The starting design was an 83-residue helical minibinder set against a polyketide cyclase/dehydrase from Actinomycetota. Every structure and binding outcome here is a computed prediction, and none comes from an experiment.

Target: MPESFEITRLIHADPAAIFALLTSPNGHVVIDSSGMLQSAEGSSVSAVGDEFVVHMDRESLNDLPMGKYEVRVIITGFEQDRWIEWTIIGTVKPPLDHRYGYRLEPADDGTLVTTYYDWSRVTNEDVKGRFPIIPEAGLRATLGILARTVEQH

Starting binder: GRKTLMELLYRLTKEEIVEVINEVVEDPEKGRRYAELAIMFKEALERGDEKAADSAFYYFIELAGEYKEELYELTEKVLRRKR

Computed backbone of the complex, before any changes:
Amino acid sequence: MPESFEITRLIHADPAAIFALLTSPNGHVVIDSSGMLQSAEGSSVSAVGDEFVVHMDRESLNDLPMGKYEVRVIITGFEQDRWIEWTIIGTVKPPLDHRYGYRLEPADDGTLVTTYYDWSRVTNEDVKGRFPIIPEAGLRATLGILARTVEQH
Amino acid sequence: GRKTLMELLYRLTKEEIVEVINEVVEDPEKGRRYAELAIMFKEALERGDEKAADSAFYYFIELAGEYKEELYELTEKVLRRKR
């Protein structure tokens, strides 16, 4: 039973340009494919333990009665221009510890970018069997928006 | 061991879910929203729609998880009264 998935795409931009977007709180709003991320607060991240806040809105999706809420993003992995990983802190204690991330490998004509979602660390018995909560198609769409965003100079 | 909040909430009636959540959650708008999520979870399980149940319960925990222990304690109390 898989507990993670990943998507890889060649993006025609330098690792530094791609990574700058991924360390920016507003960068995540710009590339969001779900329509739920409305705005973000915080400085660009540079280390494990850094965090920022994202303001979510699910009202217009007209599917679940969630309205507006916010999540905290905490960096759990970081290597400048090569790797960023984070988890999302909701209201449950302890945090669920499902992870999102990007890995960047320099290539001849750009950067080989892998995005992933990993719920293998989730131990909360209330929700463990309910993962993944996002579809692989969602990661693919976000990666496509990222590519478009950084390939426009 | 200890039963999960999901196991306990599923044993409540829809009316009991509303009562428990509104007792614990002080903001009426949040209480209504969280109760709707919990009811959507229960209804999805009853009709065998696992994806809808998974989504509703995940988001219930995402939003209402700070009340988990209070909800657990009150739900156990309600279930004891029914015996």

The binder's fourth helix made most of the contacts, running past the target's Thr91 loop and setting its Tyr58 among the target's Leu96, His98, Phe131 and Ile133. The third helix lay on the target's Leu64, Pro65 and Met66, while the binder's N-terminus reached the target's Glu125 and Asp126. Below, swapped residues always belong to the binder, and the partners they touch belong to the target.

## Step 1: positions 33, 64 and 68

The first swaps were arginine 33 to lysine, alanine 64 to valine and lysine 68 to arginine. Arg33 had rested on Pro65 and Met66, hydrogen bonding to the latter's backbone. Ala64 had grazed Thr91, and Lys68 had formed a salt bridge with Asp126.

Predicted affinity was lower. The variant could not be placed reliably, leaving the cause unclear.

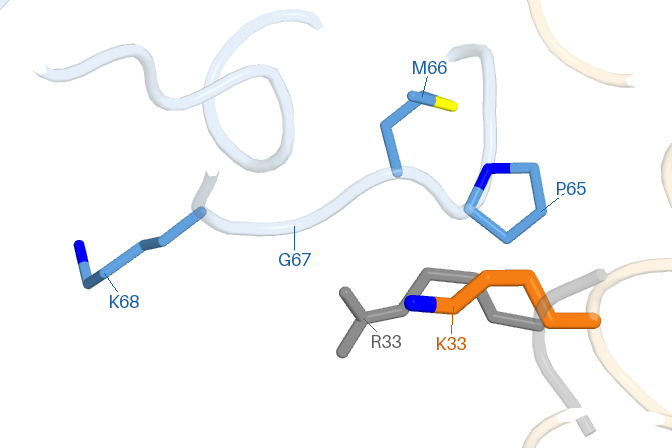
Arginine 33 to lysine near the target's Pro65, Met66 and Lys68, with the old side chain gray, the new one orange and target residues blue. The close-ups each come from a single predicted structure, whose polar contacts are dashed; some don't hold up in repeat predictions, and the text doesn't count them.

## Step 2: positions 6, 51 and 54

This step combined methionine 6 to serine, lysine 51 to arginine and aspartate 54 to asparagine. Met6 had only brushed Asp126 and Arg130, Lys51 had no lasting partner, and Asp54 was salt-bridged to Arg130.

The calculation strongly favored the trio, which became the parent sequence. Ser6 hydrogen bonded to Asp126 and Arg130, Asn54 to Arg130, and Arg51 stayed unengaged. The binder's Thr4 also bonded to Asp126, while its Lys68 let go. A small hydroxyl plausibly suits this charged patch better than methionine, though no swap was tested alone.

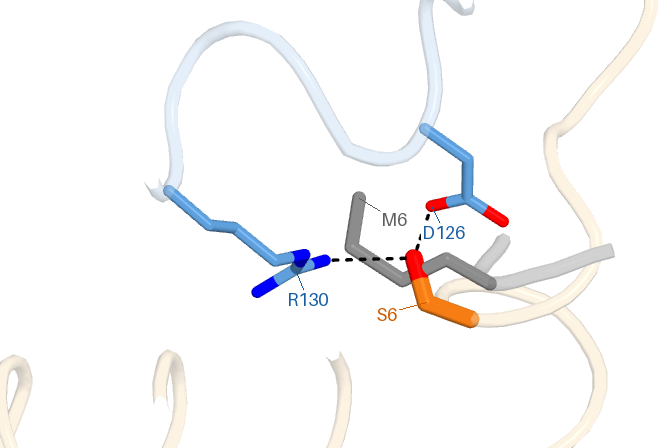
Methionine 6 to serine beside the target's Asp126 and Arg130.

## Step 3: positions 36, 54 and 63

Next came glutamate 36 to valine, asparagine 54 to lysine and leucine 63 to arginine. Glu36 had leaned on Pro65 and Asn54 on Arg130, while Leu63 had nestled against Met66 and Tyr69.

The variant was predicted to bind far worse, and no dependable pose emerged. Lysine may have repelled Arg130, or arginine may have suited the hydrophobic patch poorly.

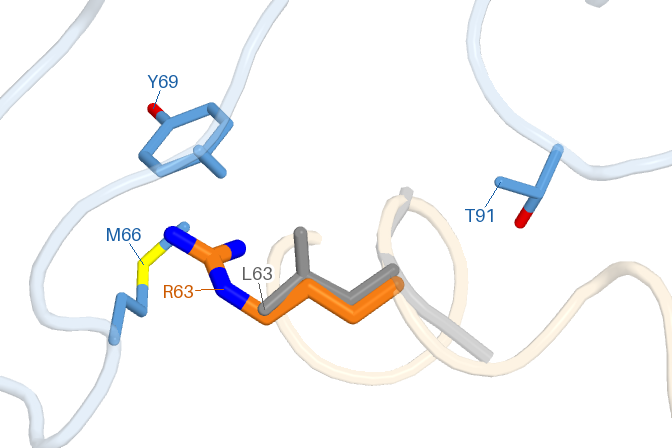
Leucine 63 to arginine, overlaid on the earlier pose near the target's Met66, Tyr69 and Thr91.

## Step 4: position 41

Phenylalanine 41 to serine replaced a ring that only skimmed Arg130.

Predicted affinity was essentially unchanged, and the parent sequence stayed. Serine skimmed Arg130 too, and although bonds shifted nearby, the ring seemed dispensable.

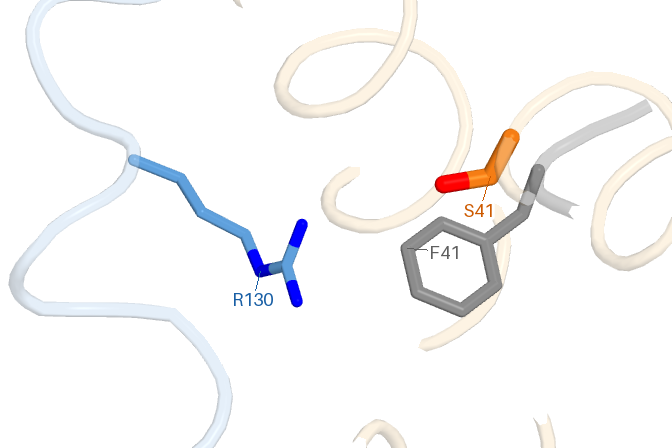
Phenylalanine 41 to serine near the target's Arg130.

## Step 5: position 62

Glutamate 62 to aspartate shortened a residue that held Thr91 through its backbone.

The swap was computed to be unfavorable. Those backbone bonds survived, but the binder's Ile61 lost its bond to Thr91, and Thr4 and Ser6 lost bonds to Asp126. A charge held closer to the backbone may have unsettled the fit.

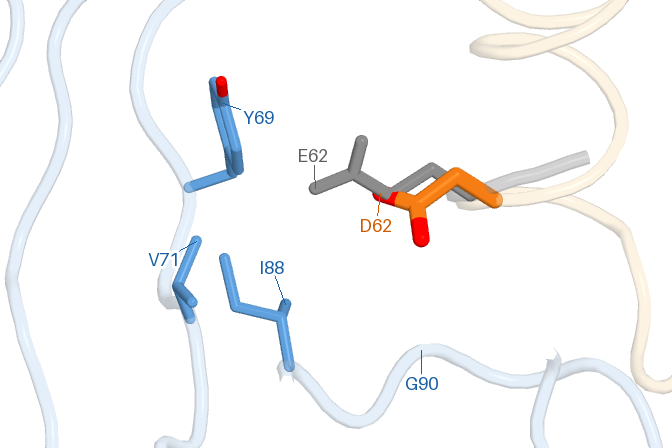
Glutamate 62 to aspartate near the target's Tyr69, Val71, Ile88 and Gly90.

## Step 6: positions 36, 41 and 53

The swaps were glutamate 36 to alanine, phenylalanine 41 to tyrosine and alanine 53 to isoleucine. Glu36 had contacted Pro65, and the other two sat at the fringe of Arg130.

The calculation heavily disfavored this set. Ala36 still met Pro65, and Tyr41 gained a hydrogen bond to Arg130, but the binder's Thr4 and Ser6 lost theirs to Asp126. Extra bulk near Arg130 may have displaced them.

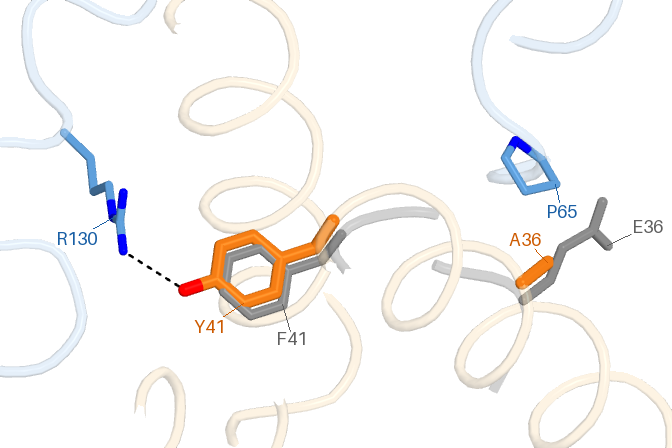
Glutamate 36 to alanine and phenylalanine 41 to tyrosine, with the target's Pro65 and Arg130.

## Step 7: position 6

Serine 6 to glycine removed a side chain that hydrogen bonded to Asp126 and Arg130.

Predicted affinity was lower. Glycine hardly reached either partner, and the binder's Thr4 lost its bond to Asp126. This lone swap suggests that the serine hydroxyl contributed, although glycine can also loosen a helix.

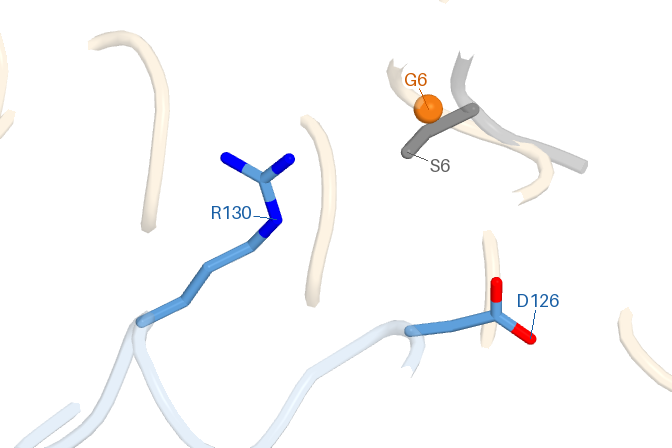
Serine 6 to glycine beside the target's Asp126 and Arg130.

## Step 8: positions 54, 59 and 66

Asparagine 54 to isoleucine came with tyrosine 59 to leucine and glutamate 66 to serine. Asn54 had bonded to Arg130, and Tyr59 to Arg58 while lying against Leu64 and Met66. Glu66 had paired with Thr91, backbone to backbone.

The result was computed to be very unfavorable, with no trustworthy placement. Neither isoleucine nor leucine can make side-chain hydrogen bonds, which may have been the problem.

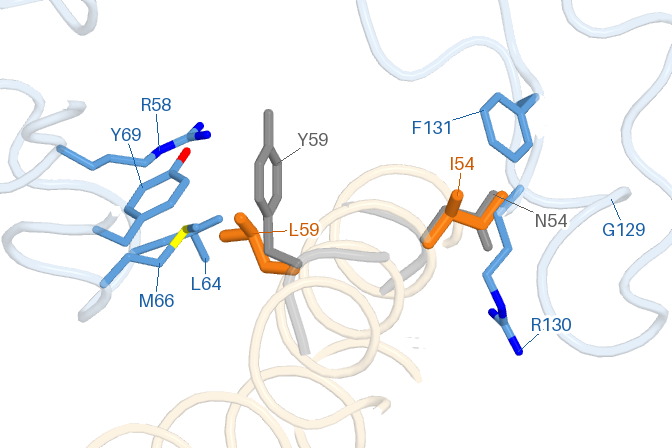
Tyrosine 59 to leucine and asparagine 54 to isoleucine, overlaid on the earlier pose near the target's Arg58, Leu64, Met66 and Arg130.

## Step 9: position 62

Glutamate 62 to leucine changed the side chain of a residue whose backbone gripped Thr91.

This design was predicted to bind better and became the parent sequence. Leu62 kept the backbone pairing and added packing against Gly90. Together with the aspartate result, this suggests that the spot prefers a nonpolar side chain to an acid.

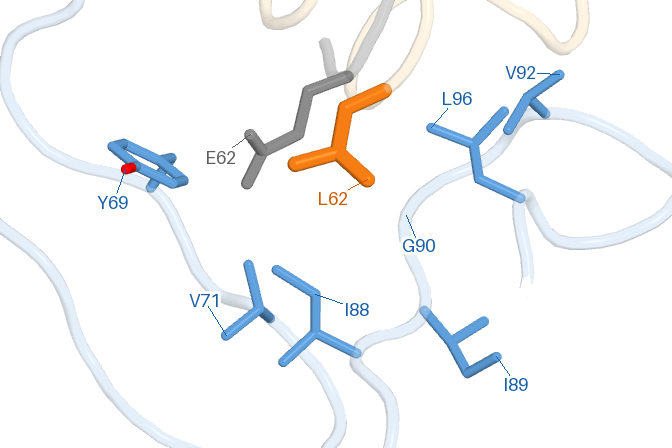
Glutamate 62 to leucine near the target's Ile88, Gly90, Val92 and Leu96.

## Step 10: positions 54, 58 and 62

This step made three swaps: asparagine 54 to arginine, tyrosine 58 to phenylalanine and leucine 62 to glutamate. Asn54 had bonded to Arg130 and Leu62 had covered Gly90. Tyr58, in its largely hydrophobic niche, had hydrogen bonded to His98.

Predicted affinity was much lower. Arg54 touched Arg130 without bonding, Phe58 lost His98, and Glu62 gave up the Gly90 packing. The reversal at 62 probably cost something, but the other swaps could have too.

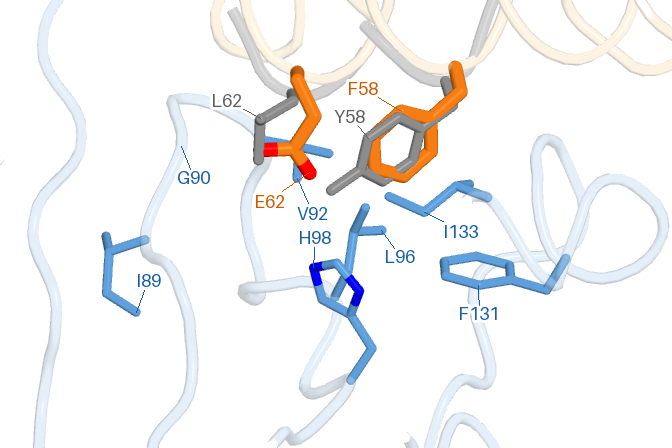
Tyrosine 58 to phenylalanine and leucine 62 to glutamate among the target's Gly90, Leu96, His98 and Phe131.

## Step 11: positions 54, 58 and 68

Asparagine 54 to arginine and tyrosine 58 to phenylalanine, at the residues bonding to Arg130 and His98, were now joined by lysine 68 to alanine. Lys68 had regained its salt bridge with Asp126 in the parent sequence.

The calculation again strongly disfavored the variant. Arg54 found the backbone of Gly129, but the His98 bond and the salt bridge vanished, and the binder's Ser6 released Arg130. Suspicion falls on the swaps shared with step 10, perhaps through like charges meeting or the missing hydroxyl.

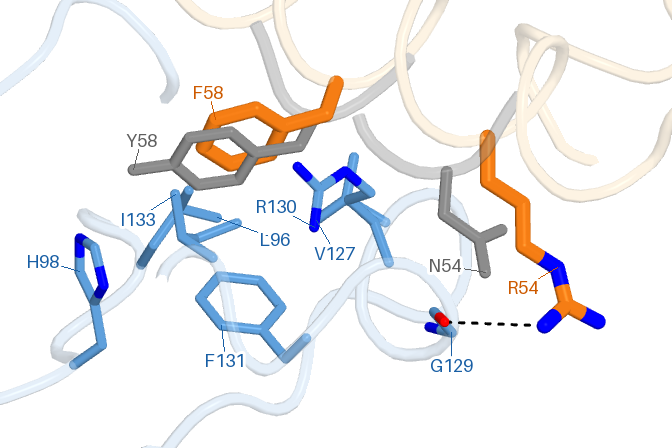
Tyrosine 58 to phenylalanine and asparagine 54 to arginine near the target's His98, Gly129 and Arg130.

## Step 12: positions 33, 36 and 45

Here the swaps were arginine 33 to lysine, glutamate 36 to alanine and leucine 45 to alanine. Arg33 had rested on Met66 and Glu36 on Pro65, while Leu45 had no regular partner.

Predicted affinity was higher, making this the parent sequence. Lys33 hydrogen bonded to the backbones of the target's Met66 and Lys68, Ala36 kept its Pro65 contact, and Ala45 remained unengaged. Lysine's amine may suit those backbone carbonyls, but the credit cannot be divided. Lys33 and Ala36 had each appeared in a disfavored set, so a group's result need not describe its members.

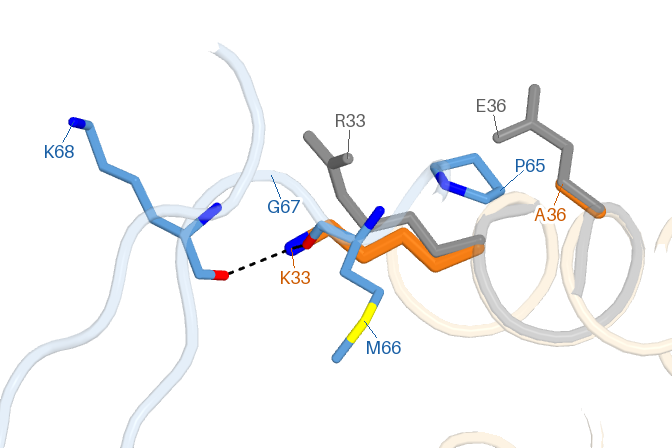
Arginine 33 to lysine and glutamate 36 to alanine along the target's Pro65, Met66 and Lys68.

## Step 13: position 65

Glycine 65 to aspartate added a side chain where the binder's backbone bonded to Thr91.

The swap was computed to be highly unfavorable. Asp65 touched Val92 and bonded to the backbone of Lys93, but sat near the like-charged Asp126. The binder's Leu62 lost both Gly90 and its backbone pairing with Thr91. Crowding and repulsion probably outweighed the new contacts.

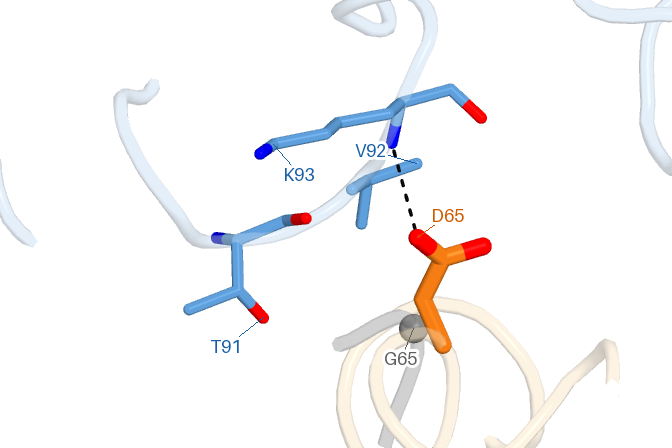
Glycine 65 to aspartate beside the target's Thr91, Val92 and Lys93.

## Step 14: positions 37, 54 and 64

Leucine 37 to alanine accompanied asparagine 54 to leucine and alanine 64 to glutamine. Leu37 had spanned Leu64, Pro65 and Met66, Asn54 had bonded to Arg130, and Ala64 lay just within reach of Thr91.

This variant was predicted to bind much worse and had no reliable pose. Reduced hydrophobic cover at 37 and a lost polar partner for Arg130 are both plausible causes.

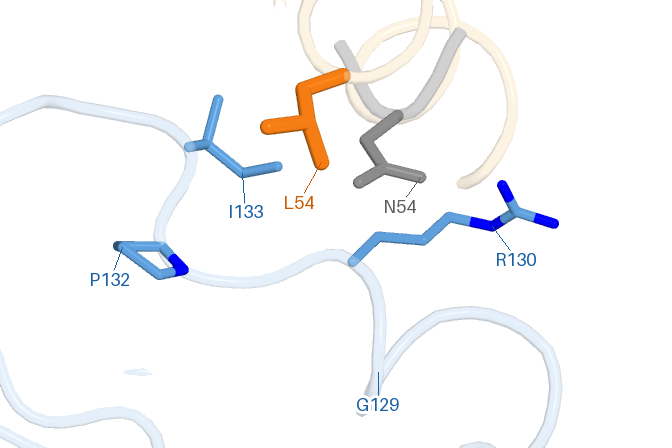
Asparagine 54 to leucine, overlaid on the earlier pose near the target's Gly129, Arg130 and Ile133.

## Step 15: positions 6, 41 and 53

Serine 6 to glycine was tried with phenylalanine 41 to methionine and alanine 53 to leucine. Ser6 had bridged Asp126 and Arg130, while the other two only grazed Arg130.

The calculation disfavored the combination. Gly6 and Met41 made no lasting contact, and Leu53 stayed marginal. As in step 7, losing serine could explain the decline.

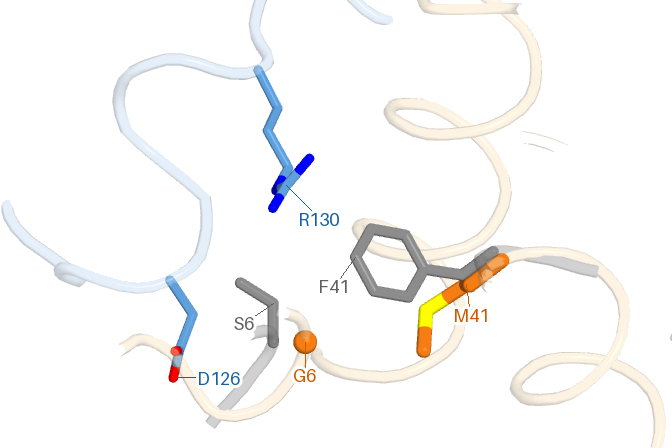
Serine 6 to glycine and phenylalanine 41 to methionine near the target's Asp126 and Arg130.

## Step 16: positions 33, 64 and 66

The swaps were lysine 33 to isoleucine, alanine 64 to asparagine and glutamate 66 to tyrosine. Lys33 had bonded to the target's backbone at Met66 and Lys68. Ala64 had brushed Thr91, and Glu66 had both bonded to it and leaned on it.

Predicted affinity was lower. Asn64 gained a backbone bond to Thr91, but Ile33 scarcely reached Pro65 and Met66, and Tyr66 disengaged. The lost bonds likely mattered more than the new one.

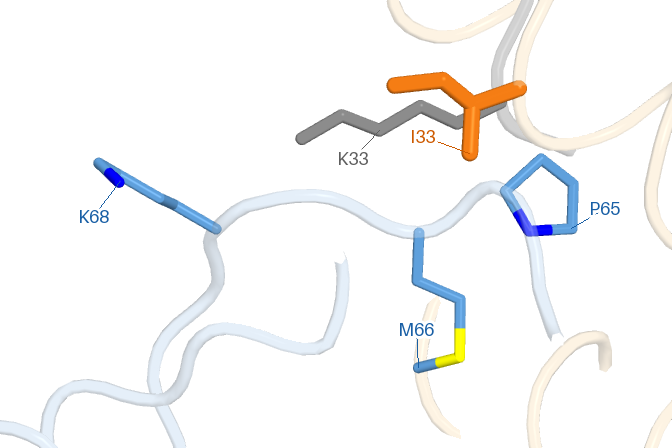
Lysine 33 to isoleucine near the target's Pro65, Met66 and Lys68.

## The resulting design

The best design came from step 12 and carried the swaps of steps 2, 9 and 12. It was predicted to bind far better than the start, with a confidently modelled interface.

Final binder: GRKTLSELLYRLTKEEIVEVINEVVEDPEKGRKYAALAIMFKEAAERGDERAANSAFYYFILLAGEYKEELYELTEKVLRRKR

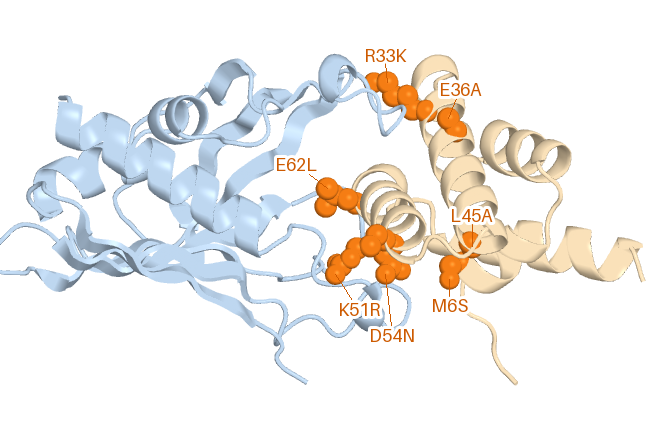
The final complex, with the target pale blue, the binder pale orange and side chains that differ from the start as orange spheres.

Against this target, the predictions favor a close backbone approach to the target's Thr91 loop, with nonpolar leucine at binder position 62 and glycine at 65. At the target's Asp126 and Arg130, they favor small neutral hydrogen bonders, the binder's Ser6 and Asn54. Every replacement of Asn54 fared much worse in the calculation, though always alongside other swaps.

The binder's Leu37, Met40, Tyr59 and Leu63 supplied hydrophobic cover from the target's Leu64 to Tyr69, with the binder's Lys33 bonding to the backbone there. The binder's Tyr58 offered a ring for the target's Leu96 and Phe131 and a hydroxyl for His98. None of these positions was tested alone.

The predictions argue against acids at binder positions 62 and 65 and glycine at 6. More tentatively, they disfavor positive or purely hydrophobic side chains at 54 and added bulk at 53.